Designing a nanobody against a peptidase A2 domain

The surface this nanobody covers is a patch of beta strands, with a short helix and loops beside it, where hydrophobic side chains mingle with acidic ones. It belongs to a peptidase A2 domain-containing protein from the bacterial candidate phyla.

Here is the target: MQYAKFPFTSIGKTYLGTISRPYALIEIGSKHISYWIPAEAIVDTGADYTLFPRNYADLLNVNLNIECKPDTTLGVGGSETIYLCKNLVKIKIGQWQKIVPVGFLERNDVPLLLGRLGCLEVFRLLFNNQITYFDGEK

And here is the starting nanobody: EVQLVESGGGLVQAGGSLRLFCAASGFTVSDYFIAWLRQAPGKRREWVALILTDGGTFYADSVKDRFTISRDNAKNTVSLQMNSLKPEDTAIYFCARQLFGVYDLWGQGTQVTVSS

The predicted pose of the binder on its target:
Amino acid sequence: MQYAKFPFTSIGKTYLGTISRPYALIEIGSKHISYWIPAEAIVDTGADYTLFPRNYADLLNVNLNIECKPDTTLGVGGSETIYLCKNLVKIKIGQWQKIVPVGFLERNDVPLLLGRLGCLEVFRLLFNNQITYFDGEK
Amino acid sequence: EVQLVESGGGLVQAGGSLRLFCAASGFTVSDYFIAWLRQAPGKRREWVALILTDGGTFYADSVKDRFTISRDNAKNTVSLQMNSLKPEDTAIYFCARQLFGVYDLWGQGTQVTVSS
């Protein structure tokens, strides 16, 4: 079963060629809101967790201090605080919809990432001719 | 300078209509996702509508079929047509630019007040 597919997004030209990234249009919800928020997310198989900029906590009505646990993650710029939440945030990718464990960062200037845990690793995920396919077994 | 400026807010009776405008300077609106969000007094900011780079649109369930987001590339503006307005639509309305899941630019907001 194919749940979704998304073309890569071109981000510019370099000496080595045109660079395109595997973005997905996803919808994000929580147990605290009755609607879905669409957003672009980078499909990042190198990320352990699905990671959100800080302001999504407000949009999803998530209280980071009560409903999440702080931890430390290593990024390209060094260590950062991350707020880990389970059993709260819902993600739609096409016809696929699940509650996904996620992290919220302290800053708002980083991309929204789809990571492996409870998310990317449950798909037969394929990059082919600059299209990302989210396929399932069922 | 890169900025978004909202206009068109005001006082309107329930059942009425209002059109909001979001003017962009320093960048091309069709290169980004542009959203409308709103915040009522004492409430969290909530998402209302989004227009994609390809012209696709999304709406919150509470405004679907009453509100229409559109883009005018010649004027570099995004607008929100709001019909069948209700008192619960009373809020400050913001336009915002989304880049890779990040709302990195916000307008100052425009007040919409719907009287019963």
């Amino acid at each position: 079963m194919q749940y979704a597919k998304f073309p890569f997004t071109s981000i510019g030209k370099t000496y080595l060629g045109t660079i395109s990234r595997p973005y997905a249009l996803i919808e994000i919800g929580s147990k605290h809101i009755s609607y879905w928020i669409p957003a672009e997310a980078i499909v990042d198989t190198g990320a352990d967790y699905t990671l959100f900029p800080r302001n999504y906590a407000d949009l999803l009505n998530v209280n980071l201090n009560i409903e999440c646990k702080p931890d430390t993650t290593l990024g390209v710029g060094g260590s950062e605080t991350i707020y880990l939440c389970k059993n709260l945030v819902k993600i739609k990718i096409g016809q696929w919809q699940k509650i996904v464990p996620v992290g919220f960062l302290e800053r708002n200037d980083v991309p929204l990432l789809l990571g492996r845990l409870g998310c990317l690793e449950v798909f037969r995920l394929l990059f082919n001719n600059q299209i990302t396919y989210f396929d399932g077994e069922k | 300078e890169v900025q978004l400026v909202e206009s068109g807010g005001g006082l309107v009776q329930a059942g009425g209509s209002l059109r909001l405008f979001c003017a962009a300077s320093g960048f091309t609106v069709s290169d980004y996702f542009i959203a409308w969000l709103r915040q009522a007094p004492g409430k969290r900011r909530e998402w209302v509508a989004l227009i994609l780079t390809d012209g696709g649109t999304f709406y919150a369930d509470s405004v679907k079929d009453r509100f229409t987001i559109s883009r005018d590339n010649a004027k570099n503006t995004v607008s929100l047509q709001m019909n069948s307005l209700k008192p619960e639509d009373t809020a400050i309305y913001f336009c915002a630019r989304q880049l890779f899941g990040v709302y990195d630019l916000w307008g100052q907001g425009t007040q919409v007040t719907v009287s019963s």

All structures and binding effects are computed, and only experiments could confirm them. Numbering runs sequentially along each chain, with no antibody scheme. Replaced residues are always the binder's, and the partners they touch are the target's. Each variant is built from, and compared with, the best so far, our working design.

1. We begin with F58L in CDR2 and Y103F in CDR3. Phe58 rests on target Leu25 and Pro38, and Tyr103 on Leu59. In the prediction, the pair seems to hurt binding. Leu58 keeps only Pro38, while Phe103 still reaches Leu59. Either the lost ring or the lost hydroxyl could be responsible.

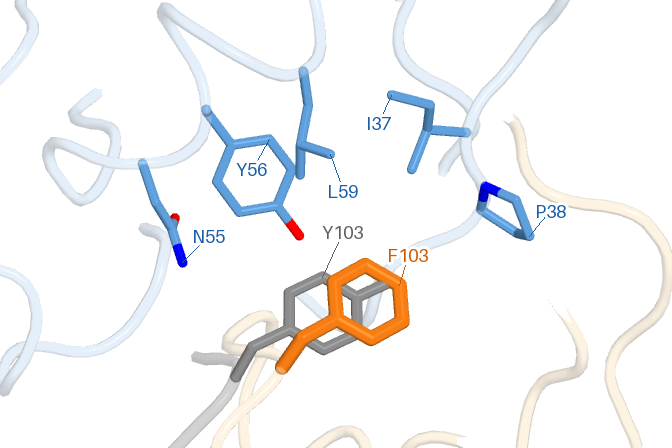
Y103F, with the old side chain gray, the new one orange, and target residues including Tyr56 and Leu59 blue. Only one of the repeated predictions is pictured each time, with dashes for its possible hydrogen bonds; the text goes by what most predictions agree on, which may be fewer bonds.

2. Next come F33K in CDR1 and Q98R in CDR3. Phe33 lies against target Leu25 and Glu40; Gln98 touches Ala39 and hydrogen-bonds to the Glu40 backbone. Computed affinity shows a steep decline from the working design. No reliable pose emerges; perhaps long, charged side chains fit poorly here, despite the nearby glutamate.

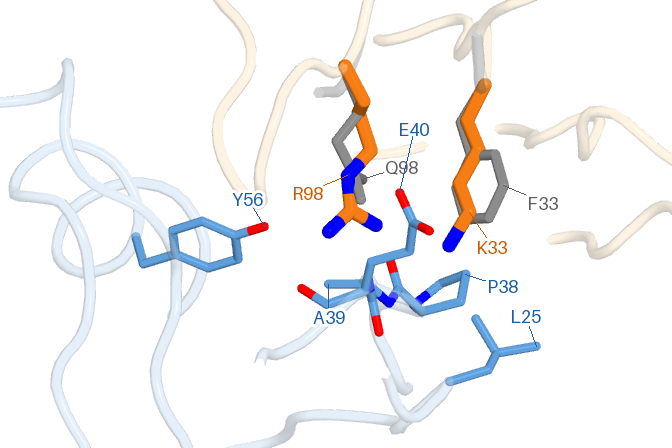
Q98R and F33K, laid onto the earlier pose, near target Leu25, Ala39 and Glu40.

3. Now we combine F33Y, G101A and Y103F. Phe33 touches target Leu25 and Glu40, Tyr103 touches Leu59, and the backbone of Gly101, in CDR3, hydrogen-bonds to Glu40 and Tyr56. Modelled binding deteriorates sharply. The binder cannot be placed with confidence, possibly because position 101 lacks room even for a methyl group.

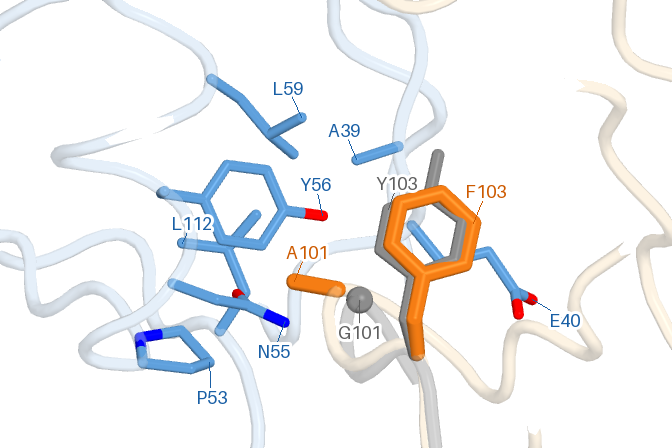
G101A and Y103F, laid onto the earlier pose, near target Glu40, Tyr56 and Leu59.

4. Take F58Y with F100P. Phe58 covers target Leu25 and Pro38; Phe100, in CDR3, meets Ile11 and Tyr23 and bonds backbone to backbone with Leu112. This binder is expected to engage the target far less tightly. Its pose is uncertain, but proline restricts the backbone and lacks an amide hydrogen, which may disrupt the loop.

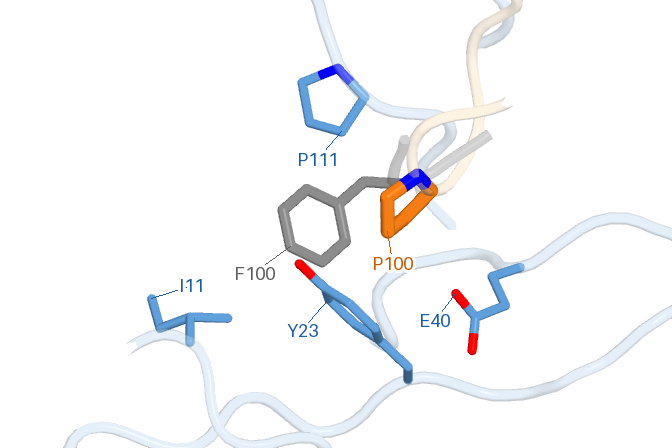
F100P beside target Ile11, Tyr23, Glu40 and Pro111.

5. F100W, G101M and V102Y all fall in CDR3. Phe100 and Gly101 make the backbone bonds just described, while Val102 brushes target Pro53 and the loop from Asn108 to Pro111. The set is predicted to reduce affinity greatly. There is no dependable pose; three larger neighbours may simply crowd the site.

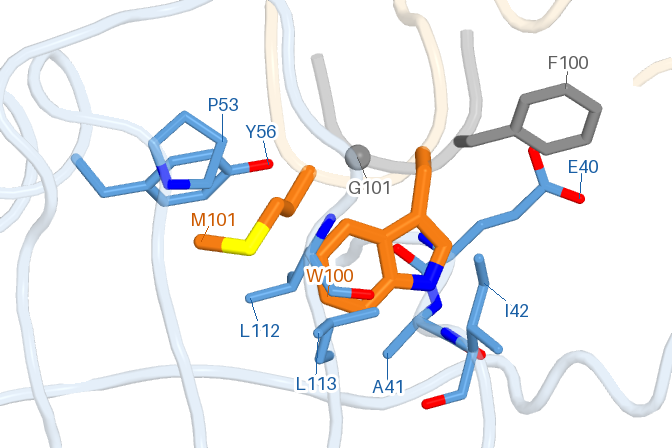
G101M and F100W, laid onto the earlier pose, near target Glu40, Tyr56 and Leu112.

6. In CDR2, L50M and L52R replace leucines that touch target Pro38 and Leu25, respectively. The pair seems to help predicted binding, and this becomes our working design. Met50 keeps Pro38, and Arg52 only grazes Leu25. Elsewhere, binder Asp61 gains a hydrogen bond to Ser34 and Phe33 reaches Ala39, while Phe58 leaves Leu25. The benefit may come from the interface settling differently.

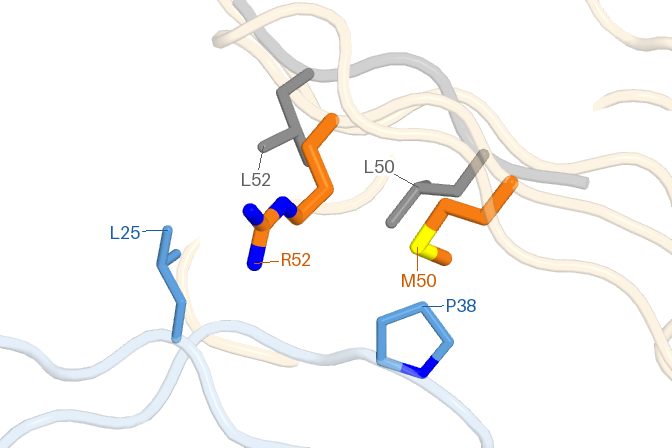
L50M and L52R beside target Leu25 and Pro38.

7. Consider F33H, V102S and Y103I. Phe33 touches target Leu25, Ala39 and Glu40, Val102 skims the Asn108 loop, and Tyr103 lies on Tyr56 and Leu59. Computed affinity shows a decline. His33 hydrogen-bonds to Glu40, Ser102 to the Asn108 backbone, and the Ile103 backbone to Asn55. These bonds apparently cannot repay the lost packing on Leu25, Ala39 and Leu59, or binder Asp61's lost bond.

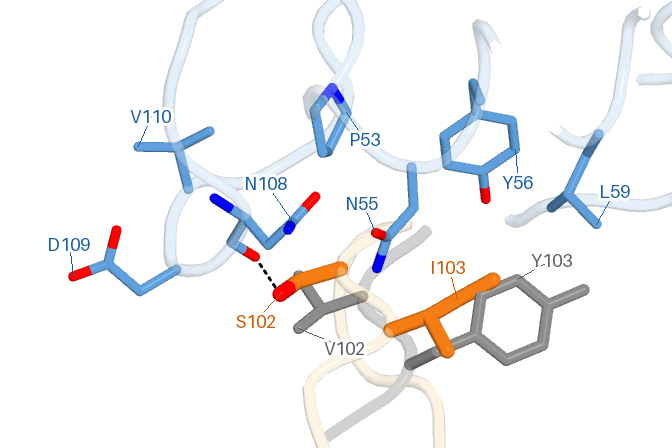
Y103I and V102S near target Asn55, Tyr56, Leu59 and Asn108.

8. Now we try Y59F in CDR2 with L99N and F100L in CDR3. Tyr59 grazes target Tyr35, and Leu99 grazes Glu40. Phe100 contacts Thr9, Ile11, Tyr23 and Ile42, with backbone bonds to Glu40 and Leu112. Modelled binding improves greatly, and we carry all three forward. Phe59 remains marginal, Asn99 has no lasting partner, and Leu100 keeps only Tyr23, while framework Arg44 gains contact with target Asp58. The contacts do not explain so large a gain.

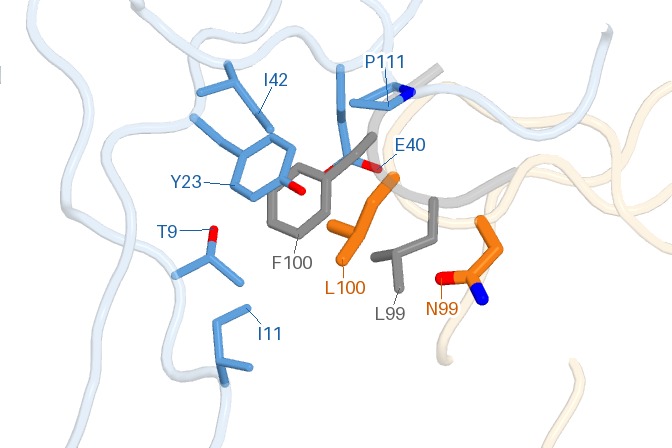
F100L and L99N near target Ile11, Tyr23 and Glu40.

9. Next are R52L and Q98M. Arg52 now leans on target Leu25 and Pro38; Gln98 touches Ala39 and hydrogen-bonds to the Pro38 and Glu40 backbones. This binder is predicted to engage the target more tightly, and becomes the working design. Leu52 sits on Pro38 and Met98 on Ala39, and the backbones of binder Leu100 and Gly101 gain bonds to Glu40. Nonpolar packing may help seat CDR3, though neither replacement is tested alone.

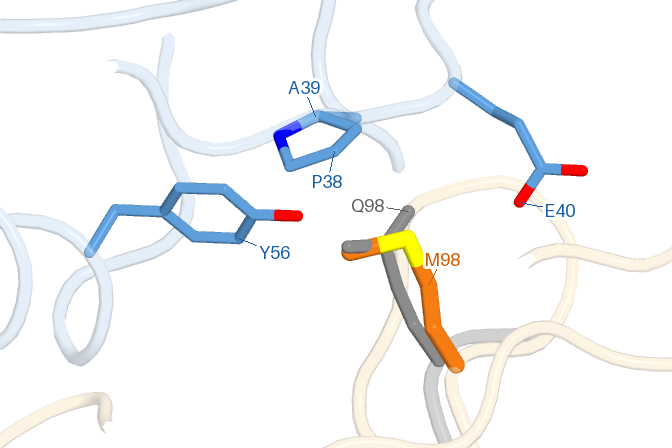
Q98M beside target Pro38, Ala39 and Glu40.

10. We turn to F33Y and F59I. Phe33 rests on target Leu25 and Glu40, and Phe59 hardly reaches Tyr35. By computation, these seem to hurt binding. Ile59 stays peripheral, while Tyr33 contacts Pro38, Ala39 and Glu40 but leaves Leu25. The added hydroxyl may push the ring from its preferred seat.

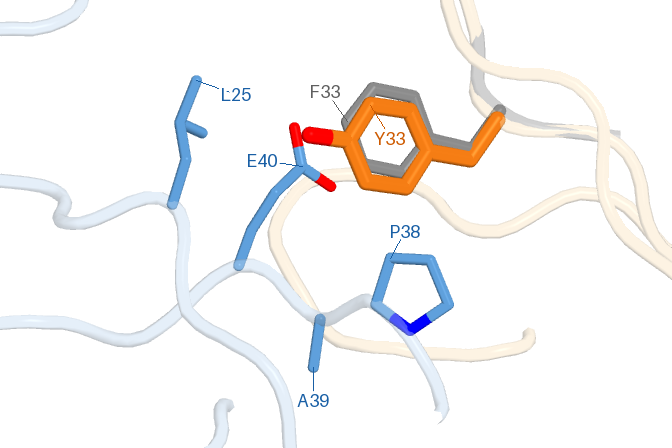
F33Y among target Leu25, Pro38, Ala39 and Glu40.

11. Here we have F58V, L100N and V102L. Phe58 contacts target Glu27 and Pro38, Leu100 touches Tyr23 and bonds to Glu40, and Val102 skirts the Asn108 loop. Predicted affinity shows a large decline. Without a trustworthy pose, we can only suspect the loss of hydrophobic surface at 58 and 100.

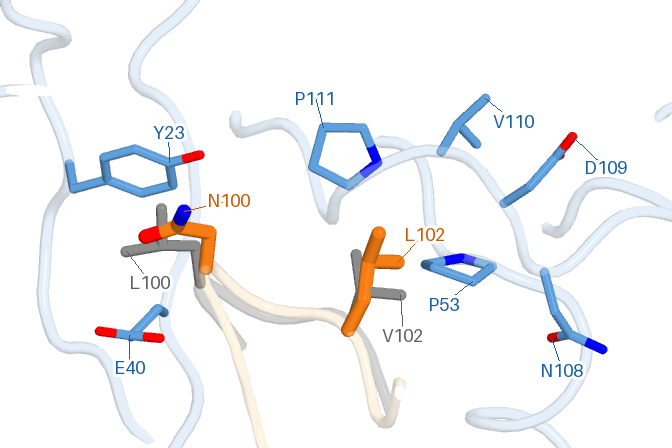
L100N and V102L near target Tyr23, Glu40 and Pro111.

12. Now take L52V, F58Y and N99D. Leu52 and Phe58 share target Pro38, Phe58 also meets Glu27, and Asn99 brushes Glu40. Modelled binding deteriorates badly. Val52 and Tyr58 keep Pro38, but the Glu27 contact goes. Asp99 puts a negative charge near Glu40, so repulsion may contribute.

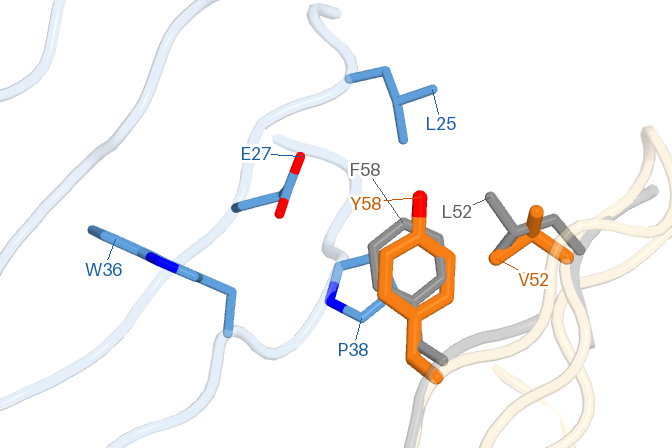
F58Y and L52V near target Leu25, Glu27 and Pro38.

13. M50L, N99D and L100N replace residues that touch target Pro38, graze Glu40 and rest on Tyr23, respectively. Together they are predicted to reduce affinity greatly. Leu50 keeps Pro38, and Asn100 even adds hydrogen bonds to Tyr23 and the Leu112 backbone. But Asp99 sits close to the like-charged Glu40, and binder Trp47, Leu52 and Phe58 all lose packing, which plausibly outweighs those bonds.

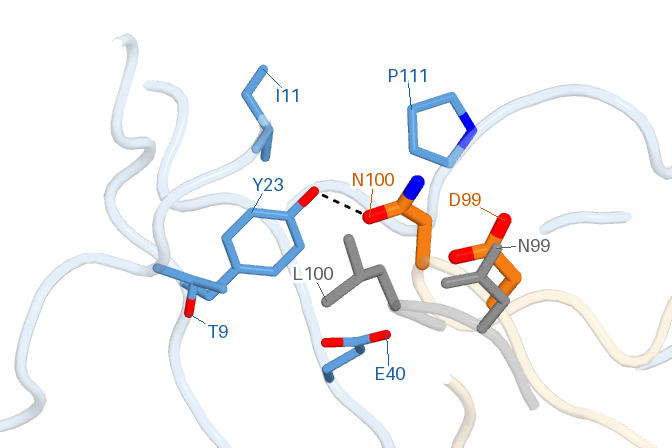
L100N and N99D near target Tyr23, Glu40 and Pro111.

14. Next we pair M50F with Y103V. Met50 lies on target Pro38, and Tyr103 on the helix at Tyr56 and Leu59. The pair seems to hurt predicted binding severely. Phe50 contacts Ile37 and Pro38, but Val103 merely brushes Asn55, and binder Gly101 loses its bond to Glu40. Valine is probably too short to cover the helix.

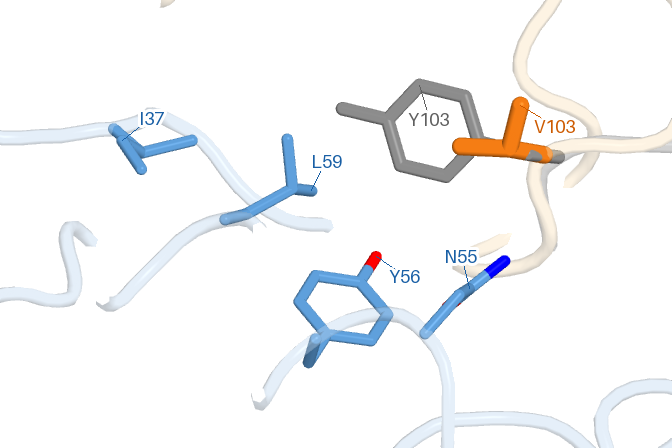
Y103V beside target Asn55, Tyr56 and Leu59.

15. Consider L100I and Y103N. Leu100 touches target Tyr23 and bonds to Glu40, while Tyr103 spans Tyr56 and Leu59. Computed affinity falls far below the working design's. No clear pose results; branching near the backbone at 100, or losing the ring at 103, could be the cause.

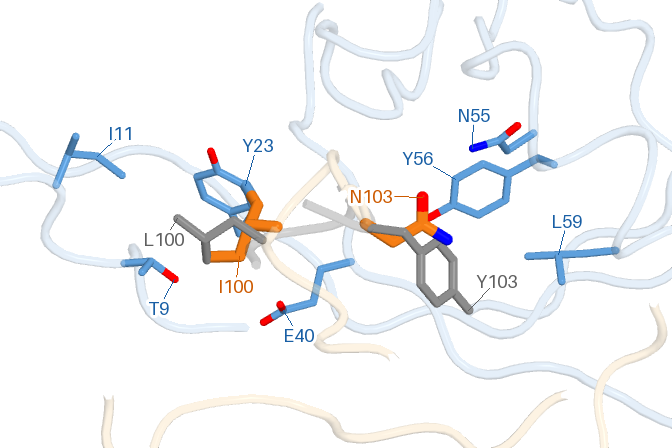
L100I and Y103N near target Tyr23, Glu40, Tyr56 and Leu59.

16. This variant joins L100I with G101E. Both old residues hydrogen-bond through their backbones to target Glu40, and Gly101 also to Tyr56. Modelled binding deteriorates steeply. The pose is unresolved, but glutamate would plausibly bring unwelcome bulk and negative charge beside Glu40.

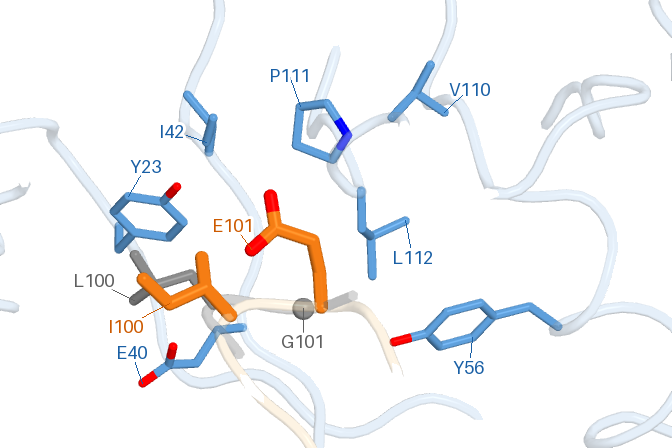
G101E and L100I near target Tyr23, Glu40 and Tyr56.

17. Now come M50F, L100H and G101P. Met50 touches target Pro38, Leu100 touches Tyr23, and Gly101 bonds to Glu40 and Tyr56. This binder is expected to engage the target far less tightly. It has no reliable placement. Proline is a reasonable suspect, since it cannot donate a backbone hydrogen bond or bend as glycine does.

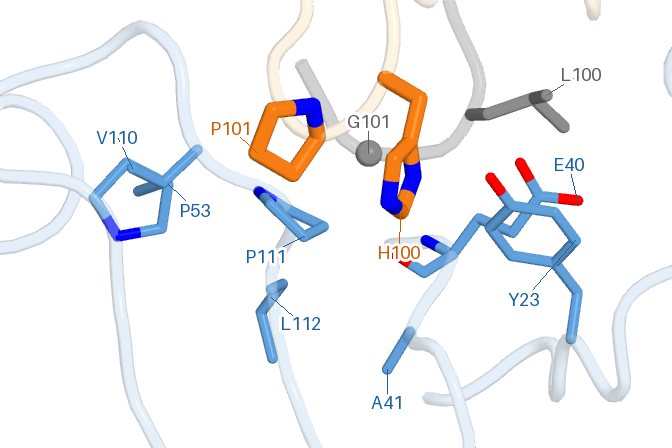
G101P and L100H near target Tyr23, Glu40 and Pro111.

18. Take L52P, L100F and Y103F. Leu52 rests on target Pro38, Leu100 on Tyr23, and Tyr103 on Tyr56 and Leu59. The set is predicted to reduce affinity greatly. Phe100 reaches Thr9, Tyr23 and Glu40, but its backbone bond to Glu40 is gone. Pro52 has no stable partner and Phe103 loses Tyr56, so several losses may add up.

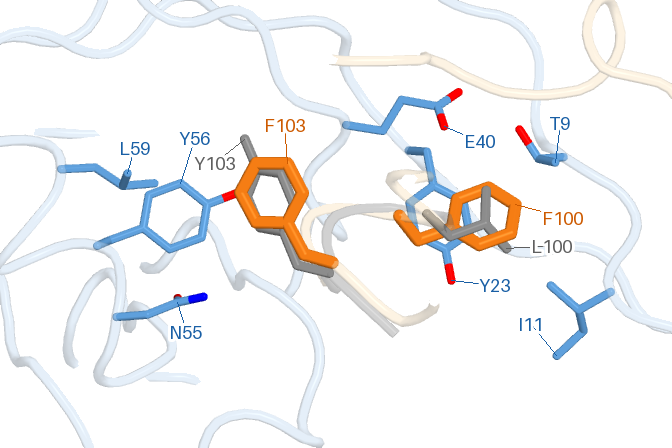
L100F and Y103F near target Thr9, Tyr23, Tyr56 and Leu59.

The best design overall is variant 9. It carries L50M, Y59F, Q98M, L99N and F100L, with position 52 back at leucine. Its interface is modelled with confidence, and it is predicted to bind far better than the start.

Here is its sequence: EVQLVESGGGLVQAGGSLRLFCAASGFTVSDYFIAWLRQAPGKRREWVAMILTDGGTFFADSVKDRFTISRDNAKNTVSLQMNSLKPEDTAIYFCARMNLGVYDLWGQGTQVTVSS

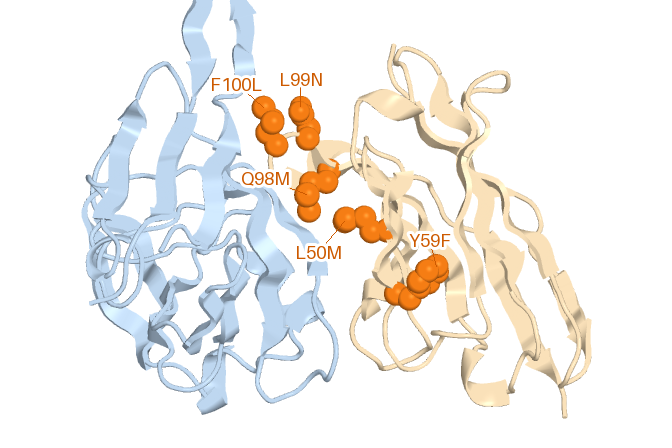
The final complex, with the target pale blue, the binder pale orange, and side chains that differ from the start as orange spheres.

So what does this target want? The predictions favor nonpolar cover for its strands: binder Phe33 on Leu25 and Glu40, Met50, Leu52 and Phe58 around Pro38, Met98 on Ala39, and Leu100 on Tyr23. They favor glycine at 101, whose backbone bonds to Glu40 and Tyr56, and tyrosine at 103 across the helix. The framework takes part too, with Trp47 on a hydrophobic patch around Ile37, Arg44 in a salt bridge with Asp58, and Asp61 bonded to Ser34.

Because the replacements come in groups, advice on any single position is an inference. Still, the predictions favor keeping 99 neutral beside target Glu40. They disfavor any side chain at 101, small residues at 103, proline in the contacting loops, and trading hydrophobic packing for extra hydrogen bonds.